The starting design is a 76-residue helical minibinder, set against a DUF953 domain-containing protein from Thermanaerosceptrum fracticalcis.

Target sequence: MIKGLLDMKKWLPVLLIGALLLGGFVWKKTQVKNDGPVETANPLQVMNEILGKKPIFVEFTSDDCPYCVKMKPIIKELQDKYGEQIQFVIANTGNNEEARKLALFYRVRGIPAVFIHDQEGKIIEKYEGFTTKETLEKGINKVIKP

Starting binder: GSRSLAEYYEENARAVYDALAKASGGKISPRFIELAIETYEEALRELRERGEEDGSVAAALREAVRRYREELRRQQ

Backbone model:
Amino acid sequence: MIKGLLDMKKWLPVLLIGALLLGGFVWKKTQVKNDGPVETANPLQVMNEILGKKPIFVEFTSDDCPYCVKMKPIIKELQDKYGEQIQFVIANTGNNEEARKLALFYRVRGIPAVFIHDQEGKIIEKYEGFTTKETLEKGINKVIKP
Amino acid sequence: GSRSLAEYYEENARAVYDALAKASGGKISPRFIELAIETYEEALRELRERGEEDGSVAAALREAVRRYREELRRQQ
Repeated sequence: MIKGLLDMKKWLPVLLIGALLLGGFVWKKTQVKNDGPVETANPLQVMNEILGKKPIFVEFTSDDCPYCVKMKPIIKELQDKYGEQIQFVIANTGNNEEARKLALFYRVRGIPAVFIHDQEGKIIEKYEGFTTKETLEKGINKVIKP
Repeated sequence: GSRSLAEYYEENARAVYDALAKASGGKISPRFIELAIETYEEALRELRERGEEDGSVAAALREAVRRYREELRRQQ
């Protein structure tokens, strides 16, 4: 019968190393895009549906704002930690028309900006500019209950 | 170019209302309507404290409040 004369012993380490390097490269490219929070596709619709029913963390941001970029890992950590207890509305005004309309409603004059609503829909906290994780977390804890 | 404050507030109010109506399928939630009225009435109070209650910005904000109150009544 036809037998392969391919010496896989010699090529197996090269193929495995190549696959690991390619997998690591692809993983790294996707990781760069995944170091920010999940952005809200329809922030006006979400606000309309949930205001007065659940606490809300609203952030106005863009991709080309240096302080916004600096805050991305902070907002991602808070979203990962509190996302089941408070609704995050991440409104990217650089690429989302509903986000721009929501920013106009809040009279946002500069980004980043954060607003925290309690379960009744009342704004409890407002932060303008870069804001630390500690400060944001204290604001979240004012409106969530276990 | 830069826009006047009155044009900025008037454009915001109409644009937001229309976008909310679209996003809501024609029914803006009562709680959002209440928030909008509170927001614009606070702005009107600030203008009154500055002696600016008779200007075009205050007129635009009053029209926005009227529009939201009319929507709230339609839903009752």

Every structure and binding effect here is computed; none is measured.

The binder's first helix lays N12, A15, V16, A19, L20 and A23 along target L44, Q45, K101, L104 and F105. Loop residue S29 hydrogen-bonds to target N48. On the second helix, R31 bonds to the backbone of target E120, while F32, L35 and A36 cover a greasy patch including target M47, L51 and F105.

Each step changes the reference, the best design so far. Changed residues are always the binder's.

## Step 1: V16N, Y40W

Q: Should I expect V16N with Y40W to boost binding?

A: No, expect a large decline. N16 keeps valine's contact with target F105 and adds L104, while W40 grazes L104 instead of F105. A polar amide may suit these greasy neighbours poorly, but either change could be responsible.

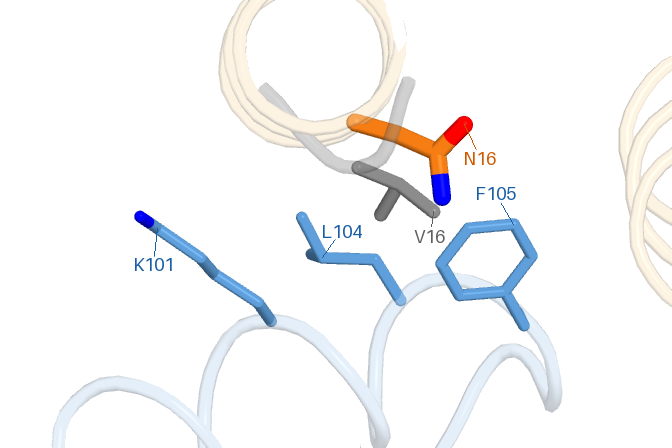
V16N beside target K101, L104 and F105, with the old side chain gray, the new one orange and target residues blue. In every panel, a dashed line is a polar contact in that particular model; the text counts only contacts that most of the models share.

## Step 2: Y17F

Q: Does Y17F make the binder stickier?

A: No, it is predicted to be far less sticky. Neither ring at this first-helix position holds a target contact. Binder S29 and R31 lose hydrogen bonds to the target backbone, but the contacts do not reveal why removing a hydroxyl does this.

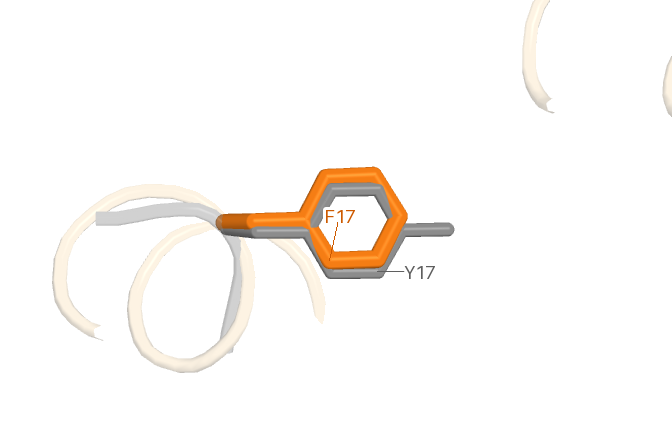
Y17F, with no target residue close enough to draw.

## Step 3: A19G, S29D

Q: If A19G and S29D were made, would binding suffer?

A: Yes, badly in the prediction, which finds no reliable bound arrangement. Glycine removes the methyl that meets target K101 and may loosen the helix; aspartate may disturb the hydrogen bonds to target N48. Their effects cannot be separated.

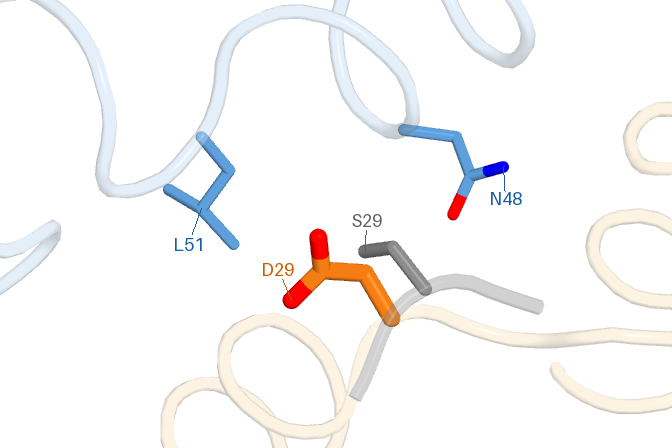
S29D near target N48 and L51.

## Step 4: N12V, A19E

Q: Should I expect a boost from N12V and A19E?

A: No, expect a steep drop. V12 touches target L104 as asparagine does. E19 turns alanine's contact with target K101 into a salt bridge, but also presses against L44 and the negative E98. Repulsion may outweigh the bridge, though the change is not tested alone.

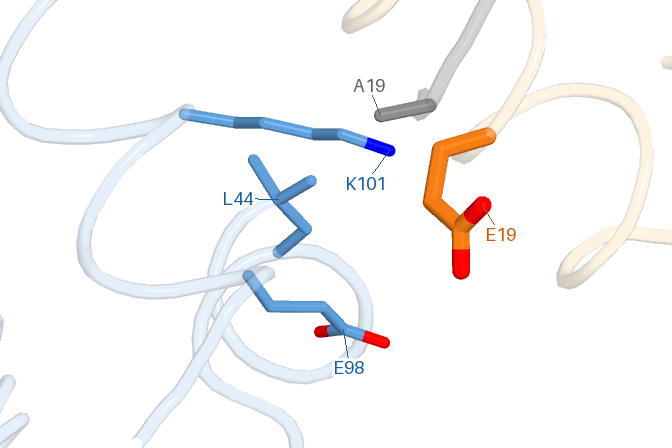
A19E among target L44, E98 and K101.

## Step 5: F32L

Q: Does F32L make the binder stickier?

A: No, the model makes it much less sticky. Phenylalanine spans target M47, N48, L51 and F105; leucine reaches only N48 and L51. Binder L35 also shifts from F105 toward Y106 and I123. The broad ring apparently fills space that leucine cannot.

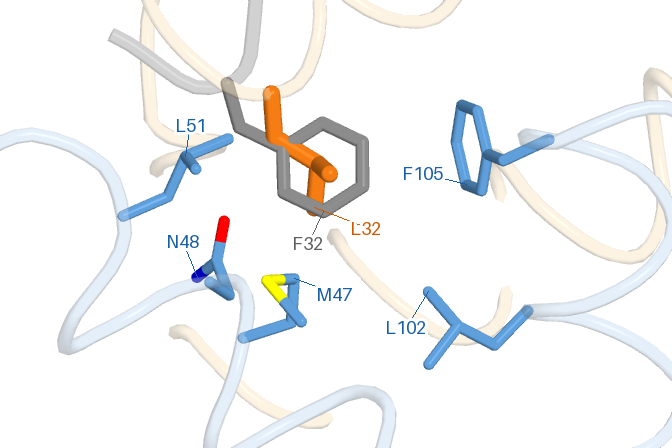
F32L with target M47, N48, L51, L102 and F105.

## Step 6: A15M, A36E

Q: Would binding suffer with A15M and A36E?

A: Yes, a severe loss is predicted, and the binder's placement becomes uncertain. In the reference, A15 meets target K101 and A36 meets F105. Both replacements add bulk, and glutamate brings charge to an aromatic face, a plausible but unisolated cause.

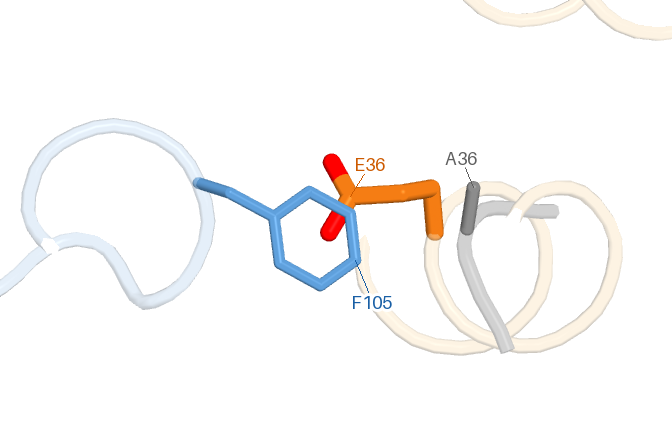
A36E near target F105, with the variant laid onto the earlier design's pose.

## Step 7: I28L

Q: Should I expect I28L to boost binding?

A: No, expect a large decline. Either loop residue only brushes target N48. Binder T39 gains target R107 and binder A23 loses Q45, shifts that hardly explain so large an effect.

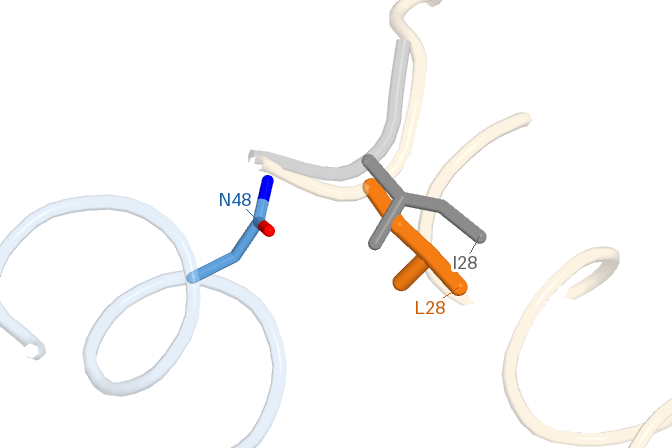
I28L beside target N48.

## Step 8: R31Y

Q: Is the binder stickier with R31Y?

A: No, it is predicted to be less sticky. Tyrosine keeps target L51 and adds G52, but loses arginine's hydrogen bond to the E120 backbone. Binder S29 also loses its bond to the N48 backbone. The ring seems a poor substitute for a long, flexible donor.

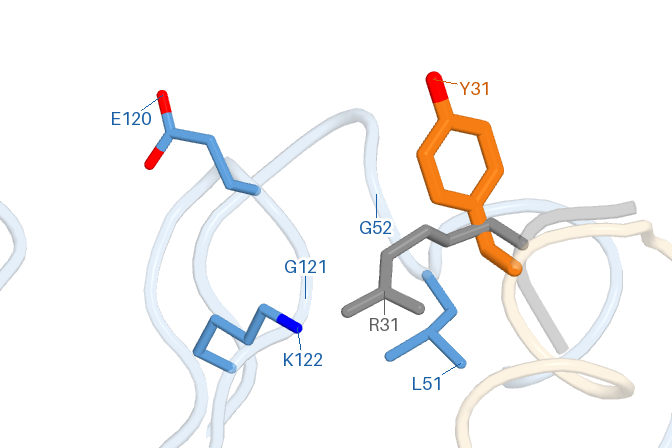
R31Y near target L51, G52, E120 and G121.

## Step 9: E53P

Q: If E53P were made, would binding suffer?

A: No, predicted binding improves, and this design becomes the reference. Neither residue makes lasting contact with the target, so the interface offers no explanation. Proline may stiffen the loop leading into the binder's third helix.

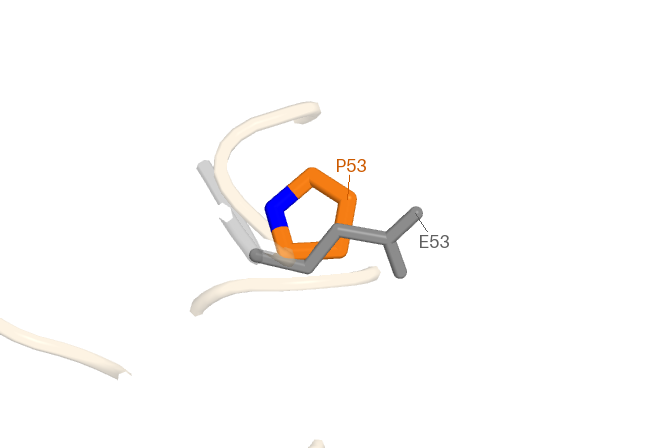
E53P, with no target residue within drawing range.

## Step 10: S29H, L35R

Q: Should I expect S29H with L35R to boost binding?

A: No, expect a sharp decline, with no dependable model of the complex. Histidine replaces the serine bonded to target N48, and arginine puts charge where leucine covers L51 and F105. Either could upset the fit.

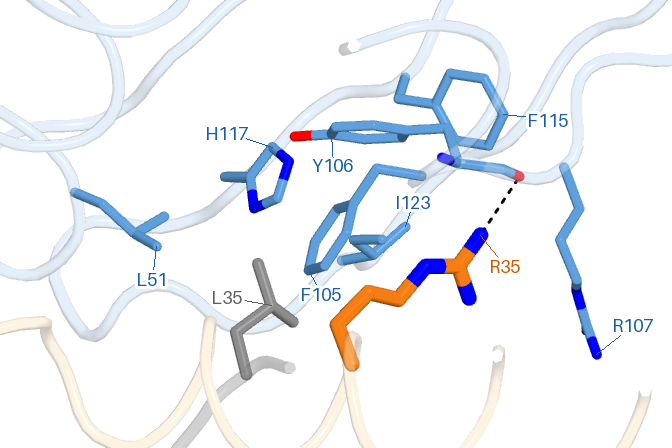
L35R amid target L51, F105, Y106, H117 and I123.

## Step 11: A15M, T39S

Q: Do A15M and T39S make the binder stickier?

A: No, far less sticky in the model. M15 retains alanine's contact with target K101. T39 rests against target F105, whereas S39 only skims F105 and R107. Losing threonine's methyl may matter, but methionine could share the blame.

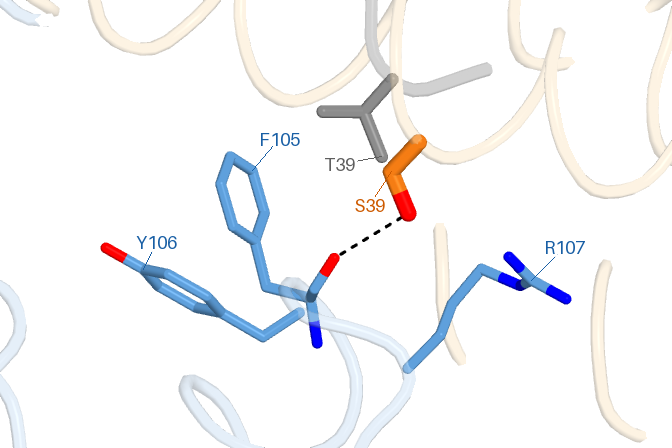
T39S near target F105, Y106 and R107.

## Step 12: S24N, R31K

Q: Would binding suffer with S24N and R31K?

A: Yes, it is predicted to suffer greatly. N24 brushes target N48 as serine does, and K31 preserves both the L51 contact and the E120 backbone bond, adding G52. The first helix, however, shifts: V16 loses target F105, A19 loses K101 and A23 loses L44. The cause is unclear.

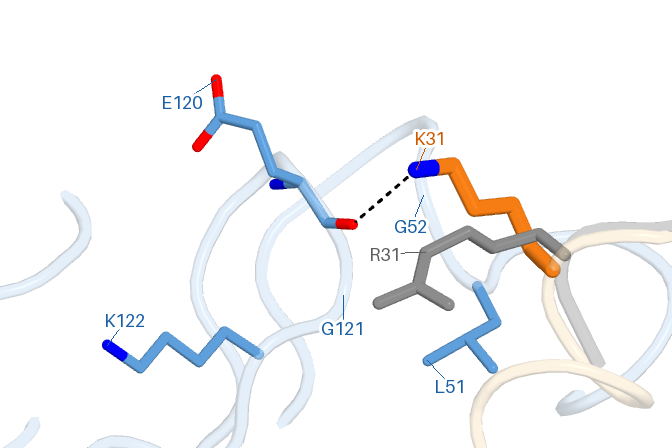
R31K beside target L51, G52, E120 and G121.

## Step 13: N12D, L35F

Q: Should I expect a boost from N12D and L35F?

A: Yes, a boost is likely, and both join E53P in the reference. D12 loosens asparagine's contact with target L104. F35 keeps leucine's L51 and F105 and extends to Y106, H117 and I123. The ring plausibly fills this largely hydrophobic pocket better, although neither change is tested alone.

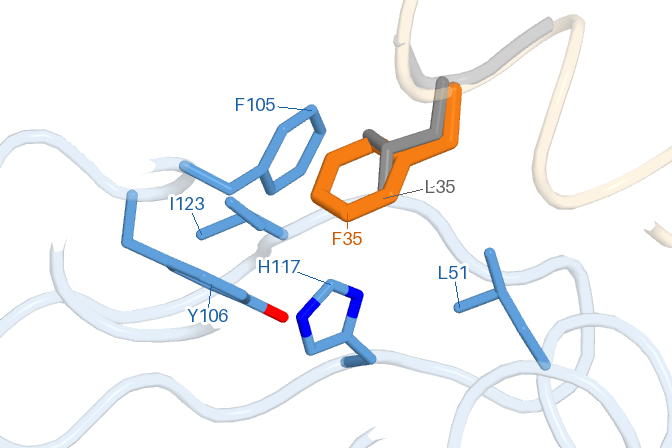
L35F with target L51, F105, Y106, H117 and I123.

## Step 14: Y17F, S56P

Q: Do Y17F and S56P make the binder stickier?

A: No, it is predicted to be about equally sticky, so the reference stands. Neither position engages the target, before or after. Y17F's cost in step 2 evidently does not carry over to this reference with S56P present.

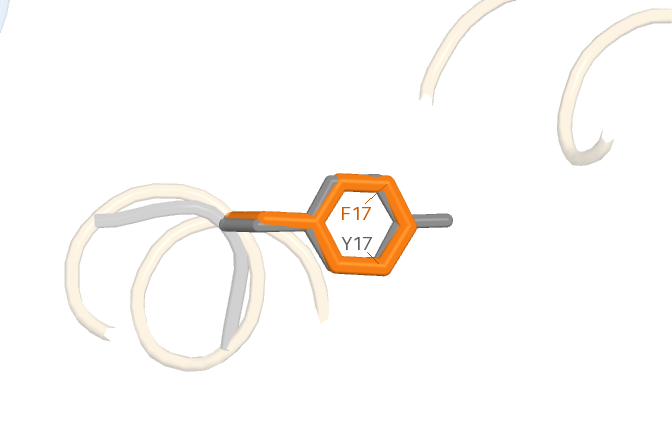
Y17F, with no target residue near enough to show.

## Step 15: Y8E, S56P

Q: If Y8E and S56P were made, would binding suffer?

A: No, it is expected to hold steady, and neither is kept. These first- and third-helix positions have no stable target contacts in either form, which probably explains the tolerance. Binder D12 settles against target L104 without evident benefit.

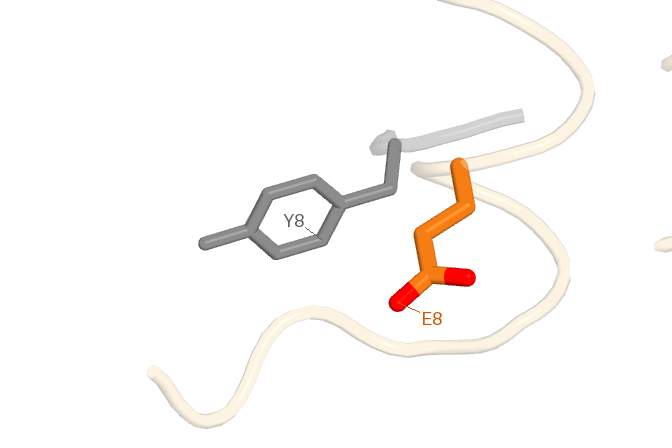
Y8E, with no target residue close enough to draw.

## Step 16: T39A

Q: Should I expect T39A to boost binding?

A: No, expect a decline. Alanine still touches target F105, but binder F35 loses I123 and A23 loses L44, while L20 gains L44 and N48. Threonine's branched shape may help seat the second helix, consistent with step 11.

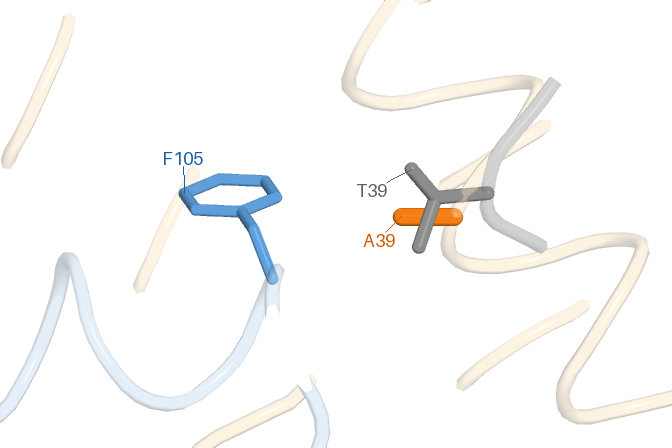
T39A against target F105.

## Step 17: A23L, A36E

Q: Is the binder stickier with A23L and A36E?

A: No, it is predicted to be much less sticky, with no trustworthy placement. Leucine may crowd target L44 and Q45, where alanine sits, and glutamate again replaces the alanine facing F105. The resemblance to step 6 casts suspicion on A36E without isolating it.

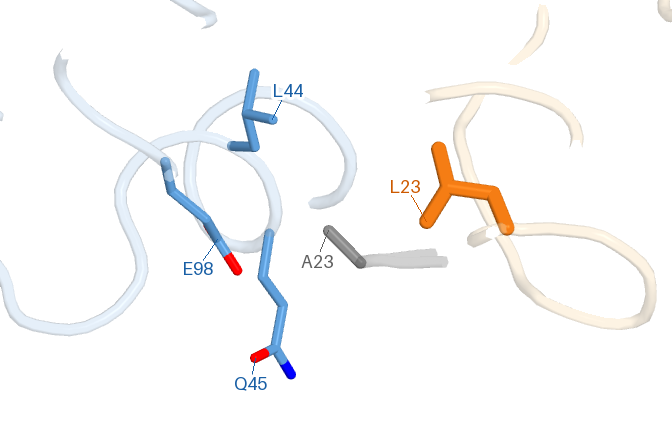
A23L near target L44, Q45 and E98, with the variant laid onto the earlier design's pose.

## Step 18: F35A, T39N

Q: Would binding suffer with F35A and T39N?

A: Yes, a large loss is predicted. A35 gives up the ring's pocket and just grazes target L51. N39 trades threonine's fit against target F105 for hydrogen bonds to its backbone and to R107. These apparently cannot replace the lost nonpolar contact.

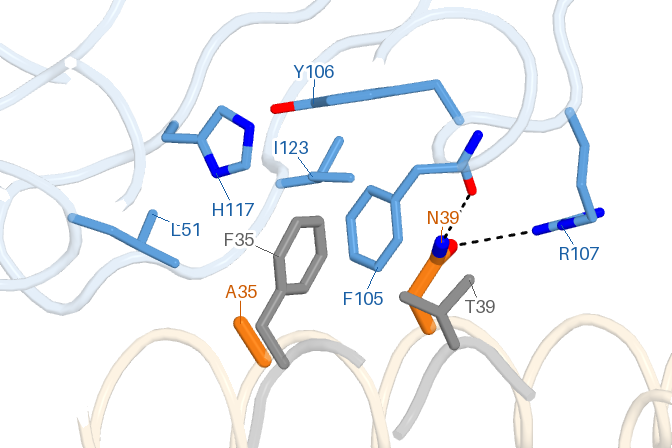
F35A and T39N near target L51, F105, Y106, R107, H117 and I123.

## Step 19: A36M

Q: Should I expect A36M to boost binding?

A: No, expect a steep decline. Methionine touches target F105 as alanine does, but binder F32 loses F105, V16 loses L104 and A23 loses L44. Since even an uncharged replacement fares poorly, limited room may explain this and both A36E results.

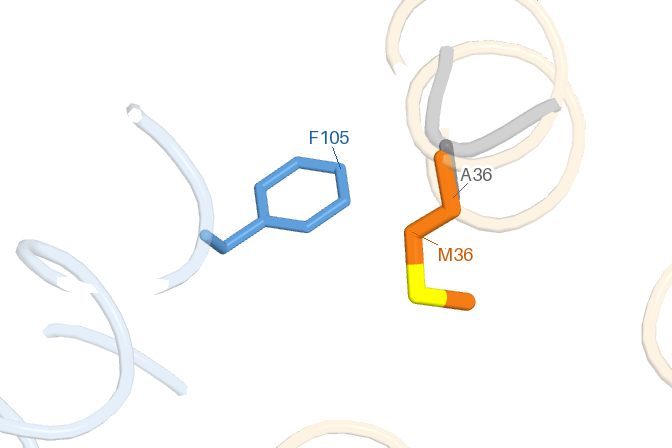
A36M against target F105.

## What this target wants

The best design comes from step 13. It carries N12D, L35F and E53P and is predicted to bind better than the start, with a confidently modelled interface.

Final binder: GSRSLAEYYEEDARAVYDALAKASGGKISPRFIEFAIETYEEALRELRERGEPDGSVAAALREAVRRYREELRRQQ

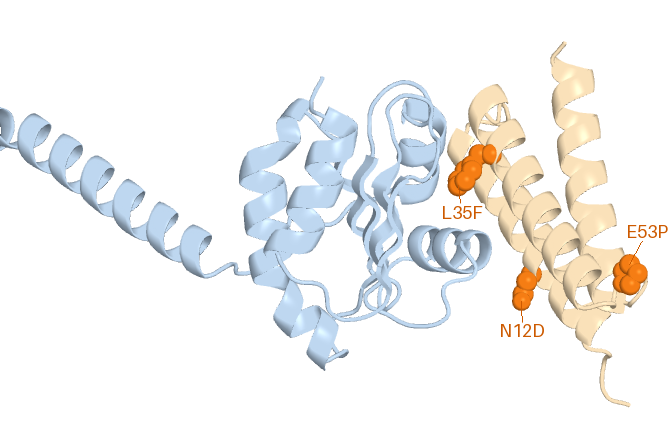
The final complex, with the target pale blue, the binder pale orange and side chains that differ from the start as orange spheres.

The predictions favor surrounding target F105 with binder V16, F32, F35, A36, T39 and Y40. They prefer phenylalanine at 32, spanning target M47, L51 and F105, and at 35, reaching Y106, H117 and I123. Position 36 appears to need alanine's small size, and 39 threonine's branched shape.

Around that core, they favor keeping S29 bonded to target N48 and R31 to the E120 and G121 backbone. Small alanines at binder 15, 19 and 23 seem to suit target K101, L44 and Q45, though that evidence comes from paired changes. Away from the interface, proline is favored at 53.

The predictions argue against shrinking the central rings, enlarging A36, putting charge against the greasy patch, or trading snug nonpolar contact for extra hydrogen bonds.